Side-chain changes in a nanobody designed against a DUF4296 domain-containing protein

The target is a DUF4296 domain-containing protein from Cyclobacteriaceae.

Target sequence: MKYLSIAIACLFGTFSCAKNNEAEGILSEDTMVNILVDIHLTEGFVQSLSIPYDSTKVLYPILEKRIFEKHGVPDSVYIKSLEFYLRDAAKMEYLYERTIDSLSVKEKEAQQNQQP

Starting nanobody, numbered sequentially along the chain: QVQLVESGGGLVQAGGSLRLSCAASGATFTFEANTWFRQAPGKEREFVAAVDWDDDSTTYLPSVKGRFTISRDNAKNTVYLQMSSLKPEDTAVYYCGGIRPSGSIPPGFSLYWGQGTQVTVSS

The predicted pose of the binder on its target:
């Protein structure tokens, strides 16, 4: 299956995009982080429902589909991209660190909205 | 705000049937997916049924598959759970849920829940 290239605004498109986009069908690091943030938020939400694991197995794919639709990304492209990044442990650790940082910002924004 | 309201619960003999309804009050939008959960006294809440209206895929708790059917009437903005061949172990409060896109607000969807309707199946 061939995806349309994801339009990522690169400051020097041919320079930066050519290096990152030579592995056609791989999501950018920024897109991966944004999806991972949404996945972690969704996992936290499902956990807060306090329902048995067998029930979460049914619910989670429905919610995950909405995450991929939000980003305009088929799940197969996400999986392929995840496998690509997992081949480089340092790169994957960096993506995960960025994900944690972004989740921390969202937590601070939520606390700000509650402050008088 | 938007509130889901379940109705159609009640007391029924084992082997009987009920149809639960779930409607959104205070809103005219439809959901992209709907769910039903139930909770019996002293037990954890459990999944019963879900449907993704994008592709009409359905999933049922194995113990209710073949006996329960989720459906909708878009003209009435109402979701149904048709329950047949009811058993005493189906006794629970039944809750409906709805999933709607939330635009760019993470994670990109909102989940709505109702207050529940009691179903009691006597032996």
């Amino acid at each position: 299956m061939k995806y349309l290239s994801i339009a990522i605004a690169c400051l020097f498109g041919t320079f930066s995009c050519a290096k990152n986009n030579e592995a056609e069908g791989i999501l950018s690091e920024d897109t991966m982080v944004n999806i991972l943030v949404d996945i972690h938020l969704t996992e936290g939400f499902v956990q807060s429902l306090s329902i048995p694991y067998d029930s979460t197995k049914v619910l989670y794919p429905i919610l995950e589909k909405r995450i991929f639709e939000k980003h305009g990304v088929p799940d197969s492209v996400y999986i392929k991209s995840l496998e690509f990044y997992l081949r480089d442990a340092a790169k994957m650790e960096y993506l995960y660190e960025r994900t944690i940082d972004s989740l921390s910002v969202k937590e601070k924004e939520a606390q700000q909205n509650q402050q008088p | 705000q938007v509130q889901l309201v379940e109705s159609g619960g009640g007391l029924v003999q084992a082997g009987g049937s009920l149809r639960l309804s779930c409607a959104a009050s205070g809103a005219t939008f439809t959901f992209e997916a709907n769910t039903w959960f139930r909770q019996a006294p002293g037990k954890e809440r459990e999944f019963v049924a879900a449907v993704d209206w994008d592709d009409d895929s359905t999933t049922y708790l194995p113990s209710v598959k073949g006996r329960f059917t989720i459906s909708r009437d878009n003209a009435k903005n109402t979701v149904y759970l048709q329950m047949s061949s009811l058993k005493p172990e189906d006794t629970a409060v039944y809750y409906c849920g709805g999933i709607r896109p939330s635009g760019s607000i993470p994670p990109g969807f909102s989940l709505y829940w109702g207050q529940g309707t009691q179903v009691t199946v006597s032996s």

All structures and outcomes here were computed by structure prediction, and none was measured in an assay.

1. The first mutant carried p.Phe109Ile in CDR3, where the phenylalanine had packed against target Thr42, Leu63 and Arg66. With this change, the binder was predicted to grip the target worse than the reference, the best design so far and here the starting one. No reliable pose emerged. A smaller, branched side chain probably could not cover the surface that the flat ring had spanned.

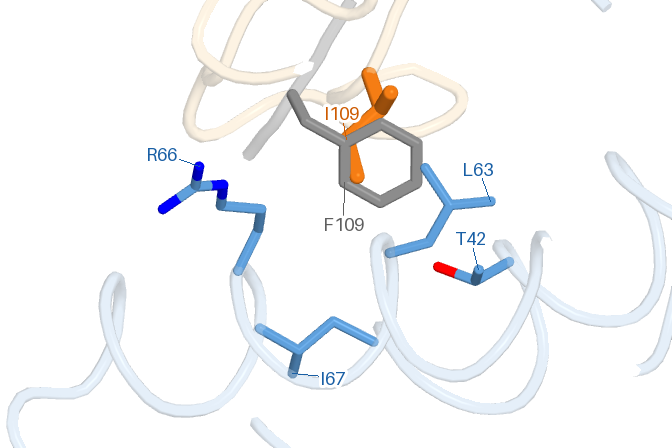
The site of p.Phe109Ile with target Thr42, Leu63, Arg66 and Ile67, showing the old side chain in gray, the new one in orange and target residues in blue. Here and below, any dashes link polar atoms that lie close in one sampled model; the description keeps to bonds found in a majority of the models.

2. The change p.Pro101Val replaced a CDR3 proline that had no steady target contact. In its presence, predicted binding appeared essentially unaffected, and the reference stood. The valine packed against target Arg66, so an added contact did not necessarily bring an advantage.

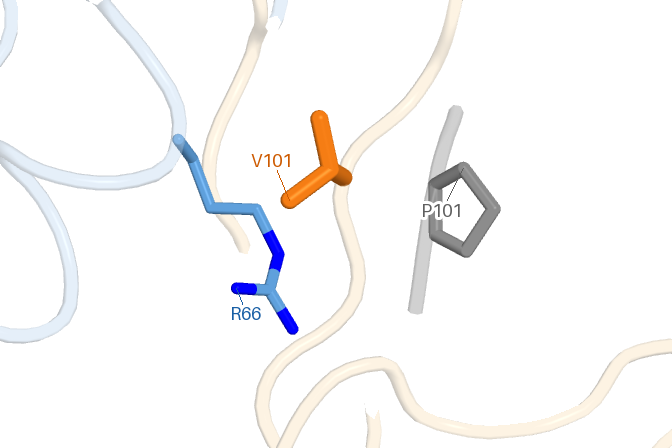
The change p.Pro101Val near target Arg66, with the old binder laid onto the new pose.

3. The next mutant was p.Asp54Arg/p.Pro107Phe. In CDR2, Asp54 had formed a salt bridge with target Lys65 while lying near the like-charged Glu69; in CDR3, Pro107 had rested on target Asp38. After these changes, the binder was predicted to hold on more loosely than the reference. Its placement was uncertain. An arginine facing a lysine could have caused repulsion, but the two changes were not separated here.

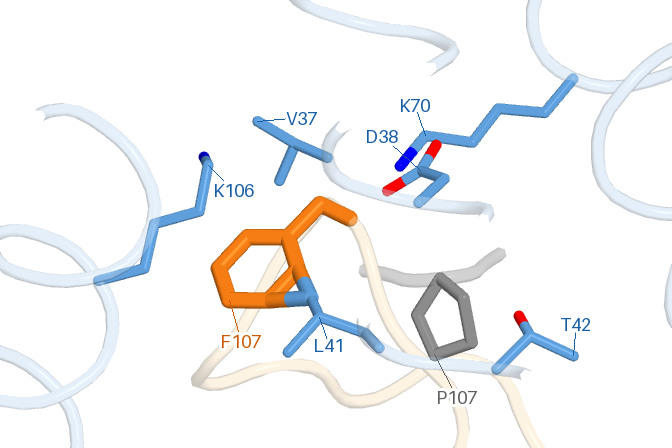
The site of p.Pro107Phe with target residues including Asp38, Leu41 and Lys106.

4. The change p.Asp52Asn altered a CDR2 aspartate that had formed salt bridges with target Lys65 and Arg66. Put simply, it was predicted to make the binder stick less tightly, and it was dropped. The complex could not be modelled with confidence. Asparagine has nearly the shape of aspartate but no charge, suggesting that the charge mattered beside this basic pair.

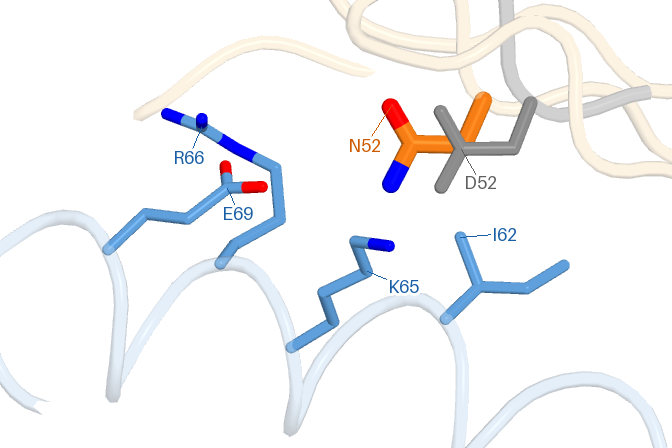
The site of p.Asp52Asn with target Ile62, Lys65, Arg66 and Glu69.

5. In p.Glu32Ser/p.Ser110Glu, the CDR1 glutamate had made a backbone hydrogen bond and a salt bridge to target Arg66, close to target Glu69. Ser110 in CDR3 had no steady partner. Carrying both changes, the binder was improved in predicted binding and became the reference. Ser32 kept the backbone bond and made another hydrogen bond to Arg66, while binder Asp54 gained a salt bridge to that arginine. Glu110 made no lasting contact. Relief of repulsion from Glu69 may have helped, although neither change was tested alone.

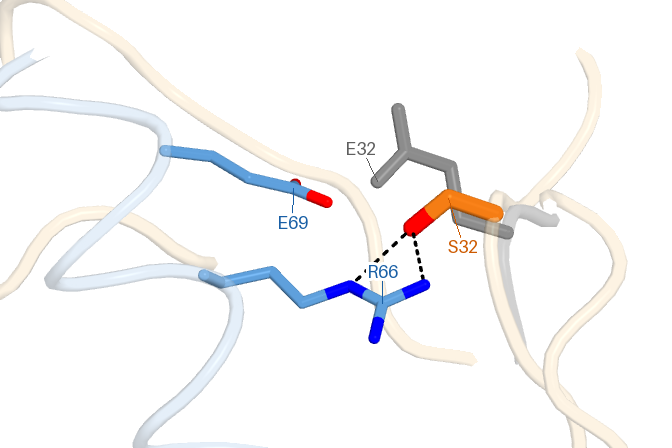
The site of p.Glu32Ser with target Arg66 and Glu69.

6. The mutant p.Asp54Arg/p.Phe109Leu replaced an aspartate that now bridged target Lys65 and Arg66, along with the ring lying on target Thr42, Leu63 and Arg66. With this pair, the binder was predicted to grip far worse, and the reference was retained. No dependable pose was found. Charge reversal, loss of the ring or both could have been responsible.

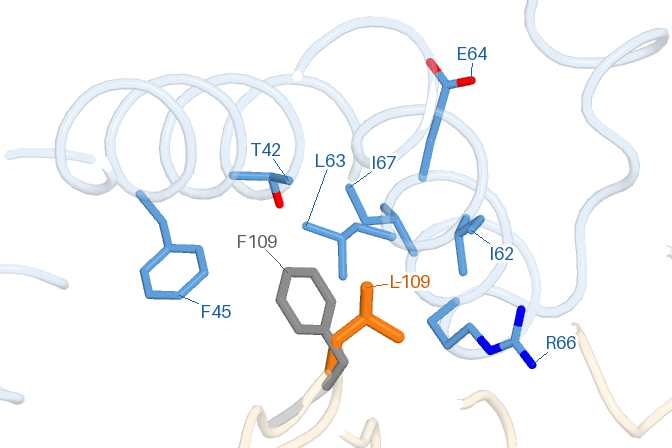
The change p.Phe109Leu, laid onto the earlier design's pose, with target residues including Thr42, Phe45, Leu63 and Arg66.

7. The change p.Gly103Trp replaced a CDR3 glycine that had only grazed target Lys70. In its presence, predicted binding appeared diminished, and it was not kept. The tryptophan packed against target Asp38, Ile67 and Lys70, and the pose shifted. Binder Ser32, Glu46 and Phe47 gained packing on target Arg66, Pro52 and Leu59, respectively, while the Asp54 bridge to target Lys65 and the Pro107 contact with target Asp38 disappeared. The contacts alone did not explain the decline; the loop may have needed glycine's flexibility or small size.

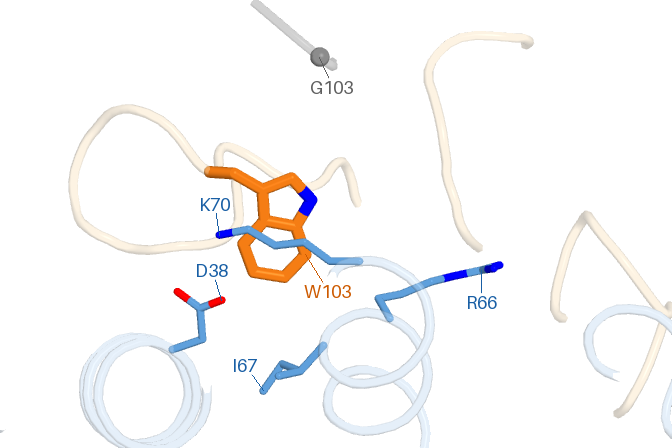
The change p.Gly103Trp with target Asp38, Arg66, Ile67 and Lys70, the old binder laid onto the new pose.

8. Both changes in p.Pro107Phe/p.Phe109Leu lay in CDR3, where Pro107 had touched target Asp38 and Phe109 had covered target Thr42, Leu63 and Arg66. After them, the binder was predicted to hold on far more loosely than the reference. It could not be placed reliably. A new ring two residues away apparently did not make up for the one removed, though the share of each change was unresolved.

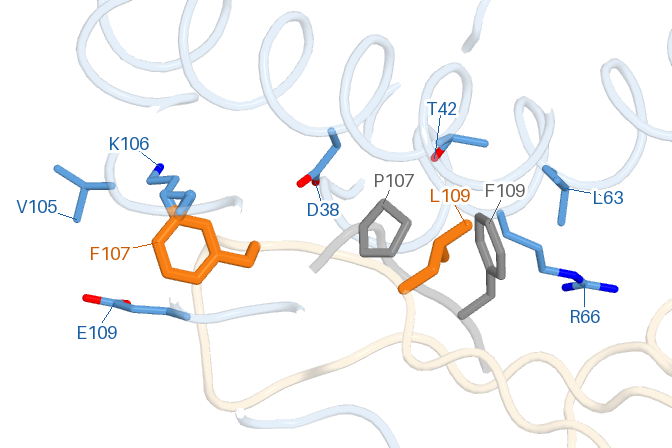
The sites of p.Pro107Phe/p.Phe109Leu with target residues including Asp38, Thr42, Leu63, Arg66 and Lys106.

9. The change p.Leu111Ile altered a CDR3 leucine that had packed on target Phe45. Put simply, it was predicted to make the binder stick more tightly, and this mutant became the reference. Isoleucine kept the Phe45 contact, but the pose shifted. Binder Ser32 exchanged a hydrogen bond to target Arg66 for packing, and framework Glu46 and Phe47 reached target Pro52 and Leu59. Binder Asp54 lost target Lys65, and Pro107 left target Asp38. Much the same rearrangement had accompanied the decline in mutant 7, so it could not itself explain the gain. Branching nearer the backbone may have seated the loop better.

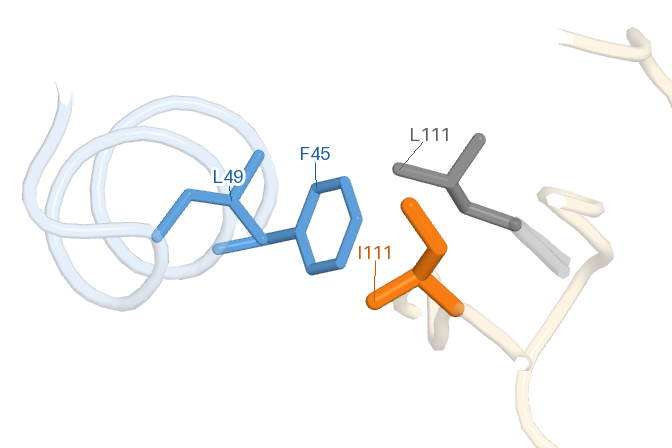
The site of p.Leu111Ile with target Phe45 and Leu49.

10. In p.Ser32Glu/p.Pro106Asp, Ser32 had packed on target Arg66 and bonded to it through the backbone, while Pro106 in CDR3 had packed on target Leu41 and Lys106. Carrying these changes, the binder was impaired in predicted binding, and the reference stayed. Glu32 kept both interactions and restored the salt bridge, but Asp106 only brushed the proline's partners. Lost nonpolar packing was a plausible cause, although the returning glutamate could also have contributed.

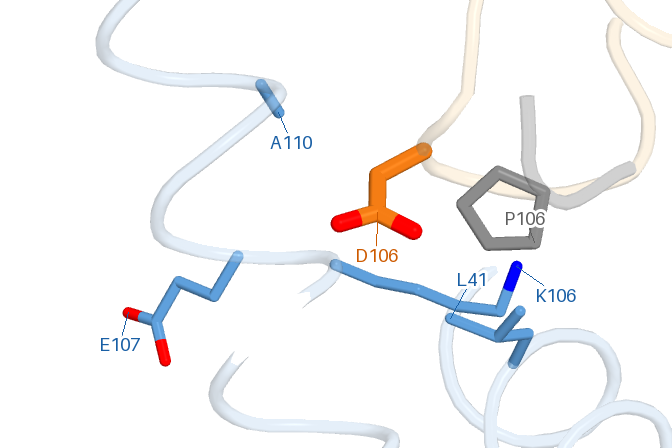
The change p.Pro106Asp with target Leu41, Lys106, Glu107 and Ala110, the old binder laid onto the new pose.

11. The mutant p.Phe31Tyr/p.Ile99Thr changed a CDR1 ring that had lightly touched target Arg66 and a CDR3 isoleucine that had packed on target Phe45 and Leu63. With both changes, the binder was predicted to grip far worse, and neither was kept. The model gave no trustworthy pose. A smaller, polar threonine would be expected to suit that hydrophobic patch poorly, but the tyrosine's effect was not isolated.

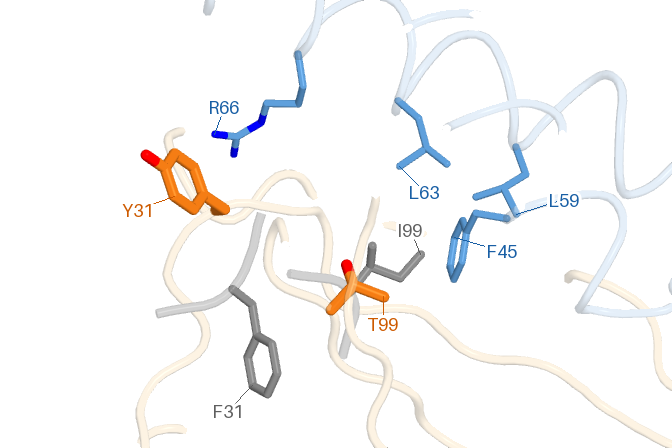
The changes p.Phe31Tyr/p.Ile99Thr, laid onto the earlier design's pose, with target Phe45, Leu59, Leu63 and Arg66.

12. Next, p.Phe109Leu was made alone, at a point when the ring contacted target Thr42, Phe45, Leu63 and Arg66. In its presence, predicted binding appeared greatly diminished, leaving the reference in place. The binding geometry was again uncertain. This change could have been enough to account for mutants 6 and 8. Since isoleucine had also fared poorly, the site probably required the size and flatness of the ring as well as hydrophobicity.

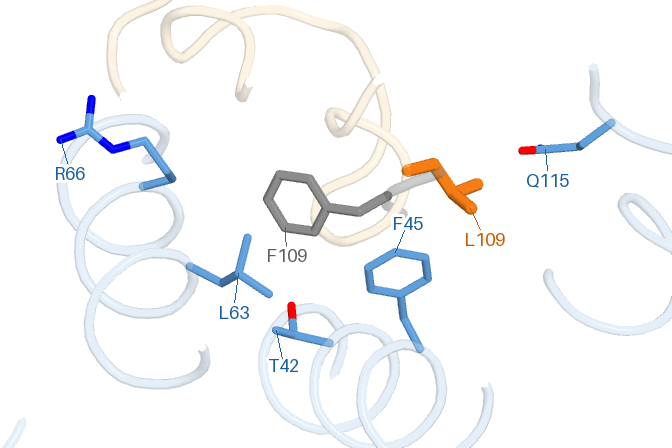
The site of p.Phe109Leu with target residues including Thr42, Phe45, Leu63 and Arg66.

13. The change p.Trp53Arg replaced a CDR2 tryptophan in marginal contact with target Arg66. After it, the binder was predicted to hold on about as tightly as the reference, which was retained. The new arginine lay near the like-charged Arg66, but a flexible side chain at the rim could probably accommodate this at little cost.

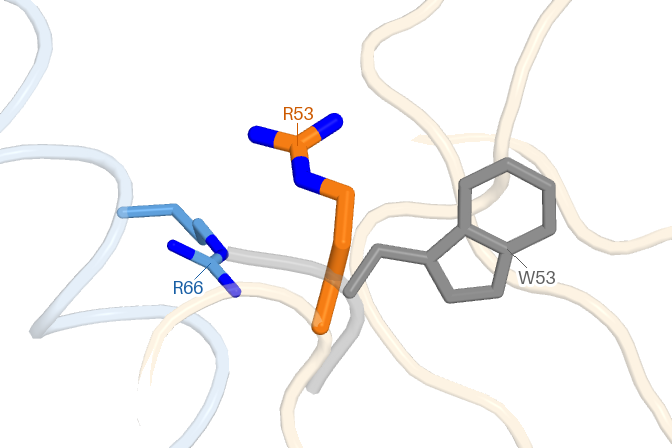
The site of p.Trp53Arg with target Arg66.

14. In p.Ser32Thr/p.Ser104Val, Ser32 had made packing and a backbone hydrogen bond with target Arg66, whereas Ser104 in CDR3 had no consistent contact. Put simply, the pair was predicted to leave the binder sticking much as before, and it was not adopted. Thr32 preserved both interactions, and Val104 found no steady partner. Both sites seemed to have room for a small, branched side chain.

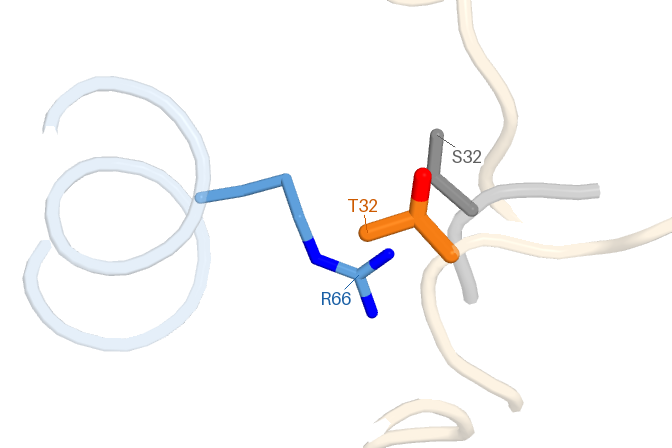
The site of p.Ser32Thr with target Arg66.

15. The change p.Ile99Val removed one carbon from the side chain that had spanned target Phe45 and Leu63. Carrying it, the binder was severely impaired in predicted binding, and Ile99 was retained. Valine still reached Phe45 but no longer Leu63, probably leaving a gap in the hydrophobic packing. The similarly short threonine in mutant 11 may have done the same.

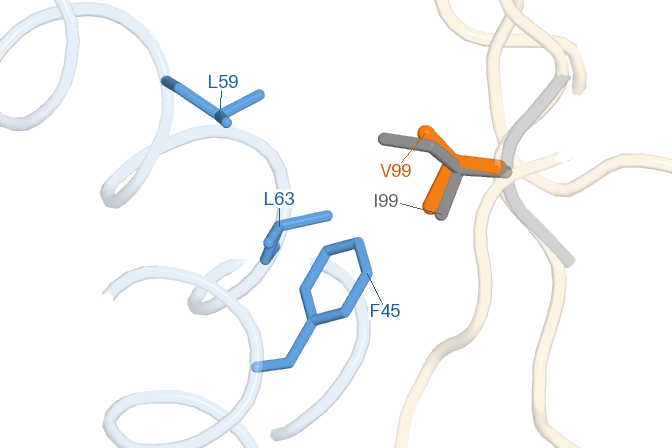
The site of p.Ile99Val with target Phe45, Leu59 and Leu63.

16. The change p.Ala33Phe enlarged a CDR1 residue that had scarcely reached target Ile62. With it, the binder was predicted to grip better, and the mutant became the reference. The ring packed against target Ile62, Leu63 and Arg66, and binder Ser32 traded packing on Arg66 for a hydrogen bond. Binder Asp52 lost its bridge to target Lys65, and Ile99 lost contact with target Leu63. The phenylalanine probably filled vacant space against the helix, keeping Leu63 covered and outweighing those losses.

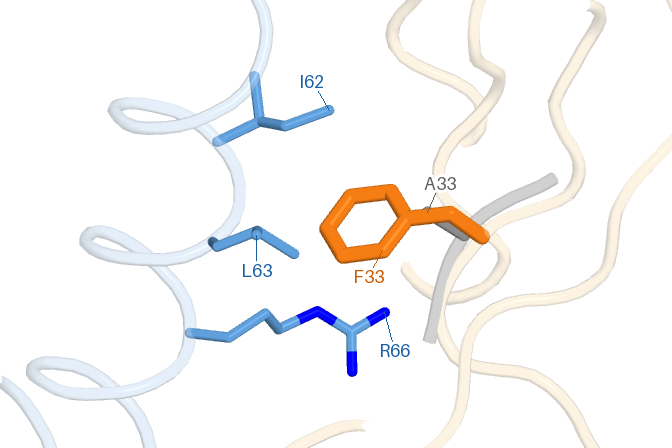
The site of p.Ala33Phe with target Ile62, Leu63 and Arg66.

17. The change p.Pro107Phe was made alone, where the proline now only skimmed target Leu41 and Lys106. In its presence, predicted binding appeared largely unaffected, and the reference stood. The ring found no stable contact, and binder Ile105 lost its packing on target Glu109. This tolerance pointed toward the accompanying changes as the trouble in mutants 3 and 8, although the background had since changed.

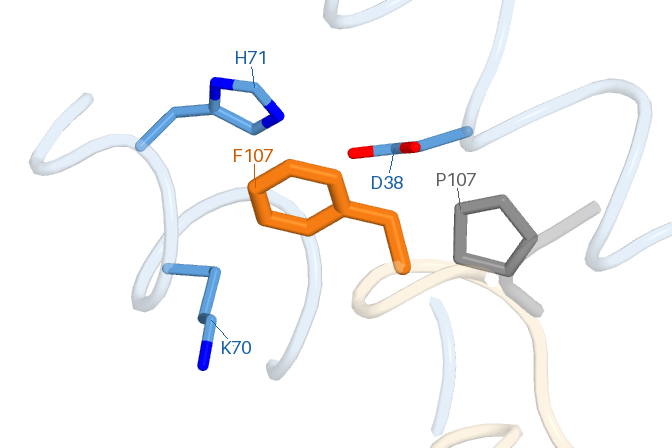
The change p.Pro107Phe with target Asp38, Lys70 and His71, the old binder laid onto the new pose.

The best design was mutant 16, carrying p.Glu32Ser/p.Ala33Phe/p.Ser110Glu/p.Leu111Ile relative to the start. Its interface was modelled with confidence, and it was predicted to bind far better than the starting nanobody.

Final sequence: QVQLVESGGGLVQAGGSLRLSCAASGATFTFSFNTWFRQAPGKEREFVAAVDWDDDSTTYLPSVKGRFTISRDNAKNTVYLQMSSLKPEDTAVYYCGGIRPSGSIPPGFEIYWGQGTQVTVSS

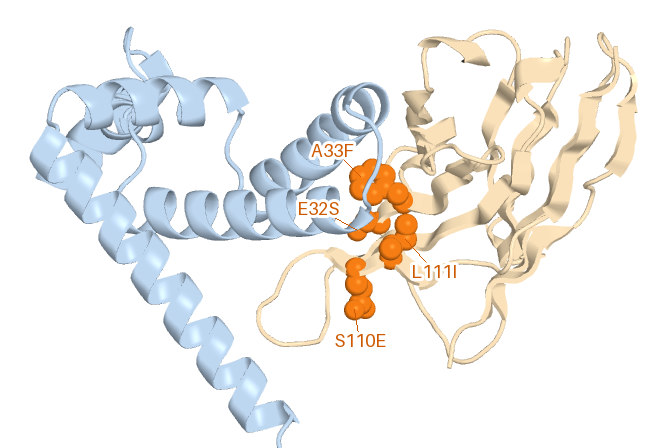
The final complex, with the target in pale blue, the binder in pale orange and side chains that differ from the start as orange spheres.

Against this target, the predictions favored close hydrophobic packing on the helical surface formed by Thr42, Phe45, Ile62 and Leu63. The binder supplied it best with phenylalanine at 33 and 109 and isoleucine at 99 and 111. Beside this patch, target Lys65 and Arg66 were met by binder Asp52, Asp54 and Asp55, with the clearest evidence for a negative charge at 52. A small, neutral hydroxyl residue appeared to suit binder position 32, near target Arg66 and Glu69, though it was only tested in paired changes. Binder Ile105 and Pro106 extended the packing to target Leu41, Lys106, Glu109 and Ala110. Framework Phe37, Glu44, Glu46 and Phe47, which were never varied, lay along the target from Ile51 to Leu59.

The predictions disfavored shortening binder Ile99, replacing Phe109 with an aliphatic residue, neutralizing Asp52 or putting tryptophan at 103. Arginine at 54 and aspartate at 106 were also suspect, on the evidence of double mutants only. The changes tried at binder positions 53, 101, 104 and 107 were tolerated but brought no predicted gain.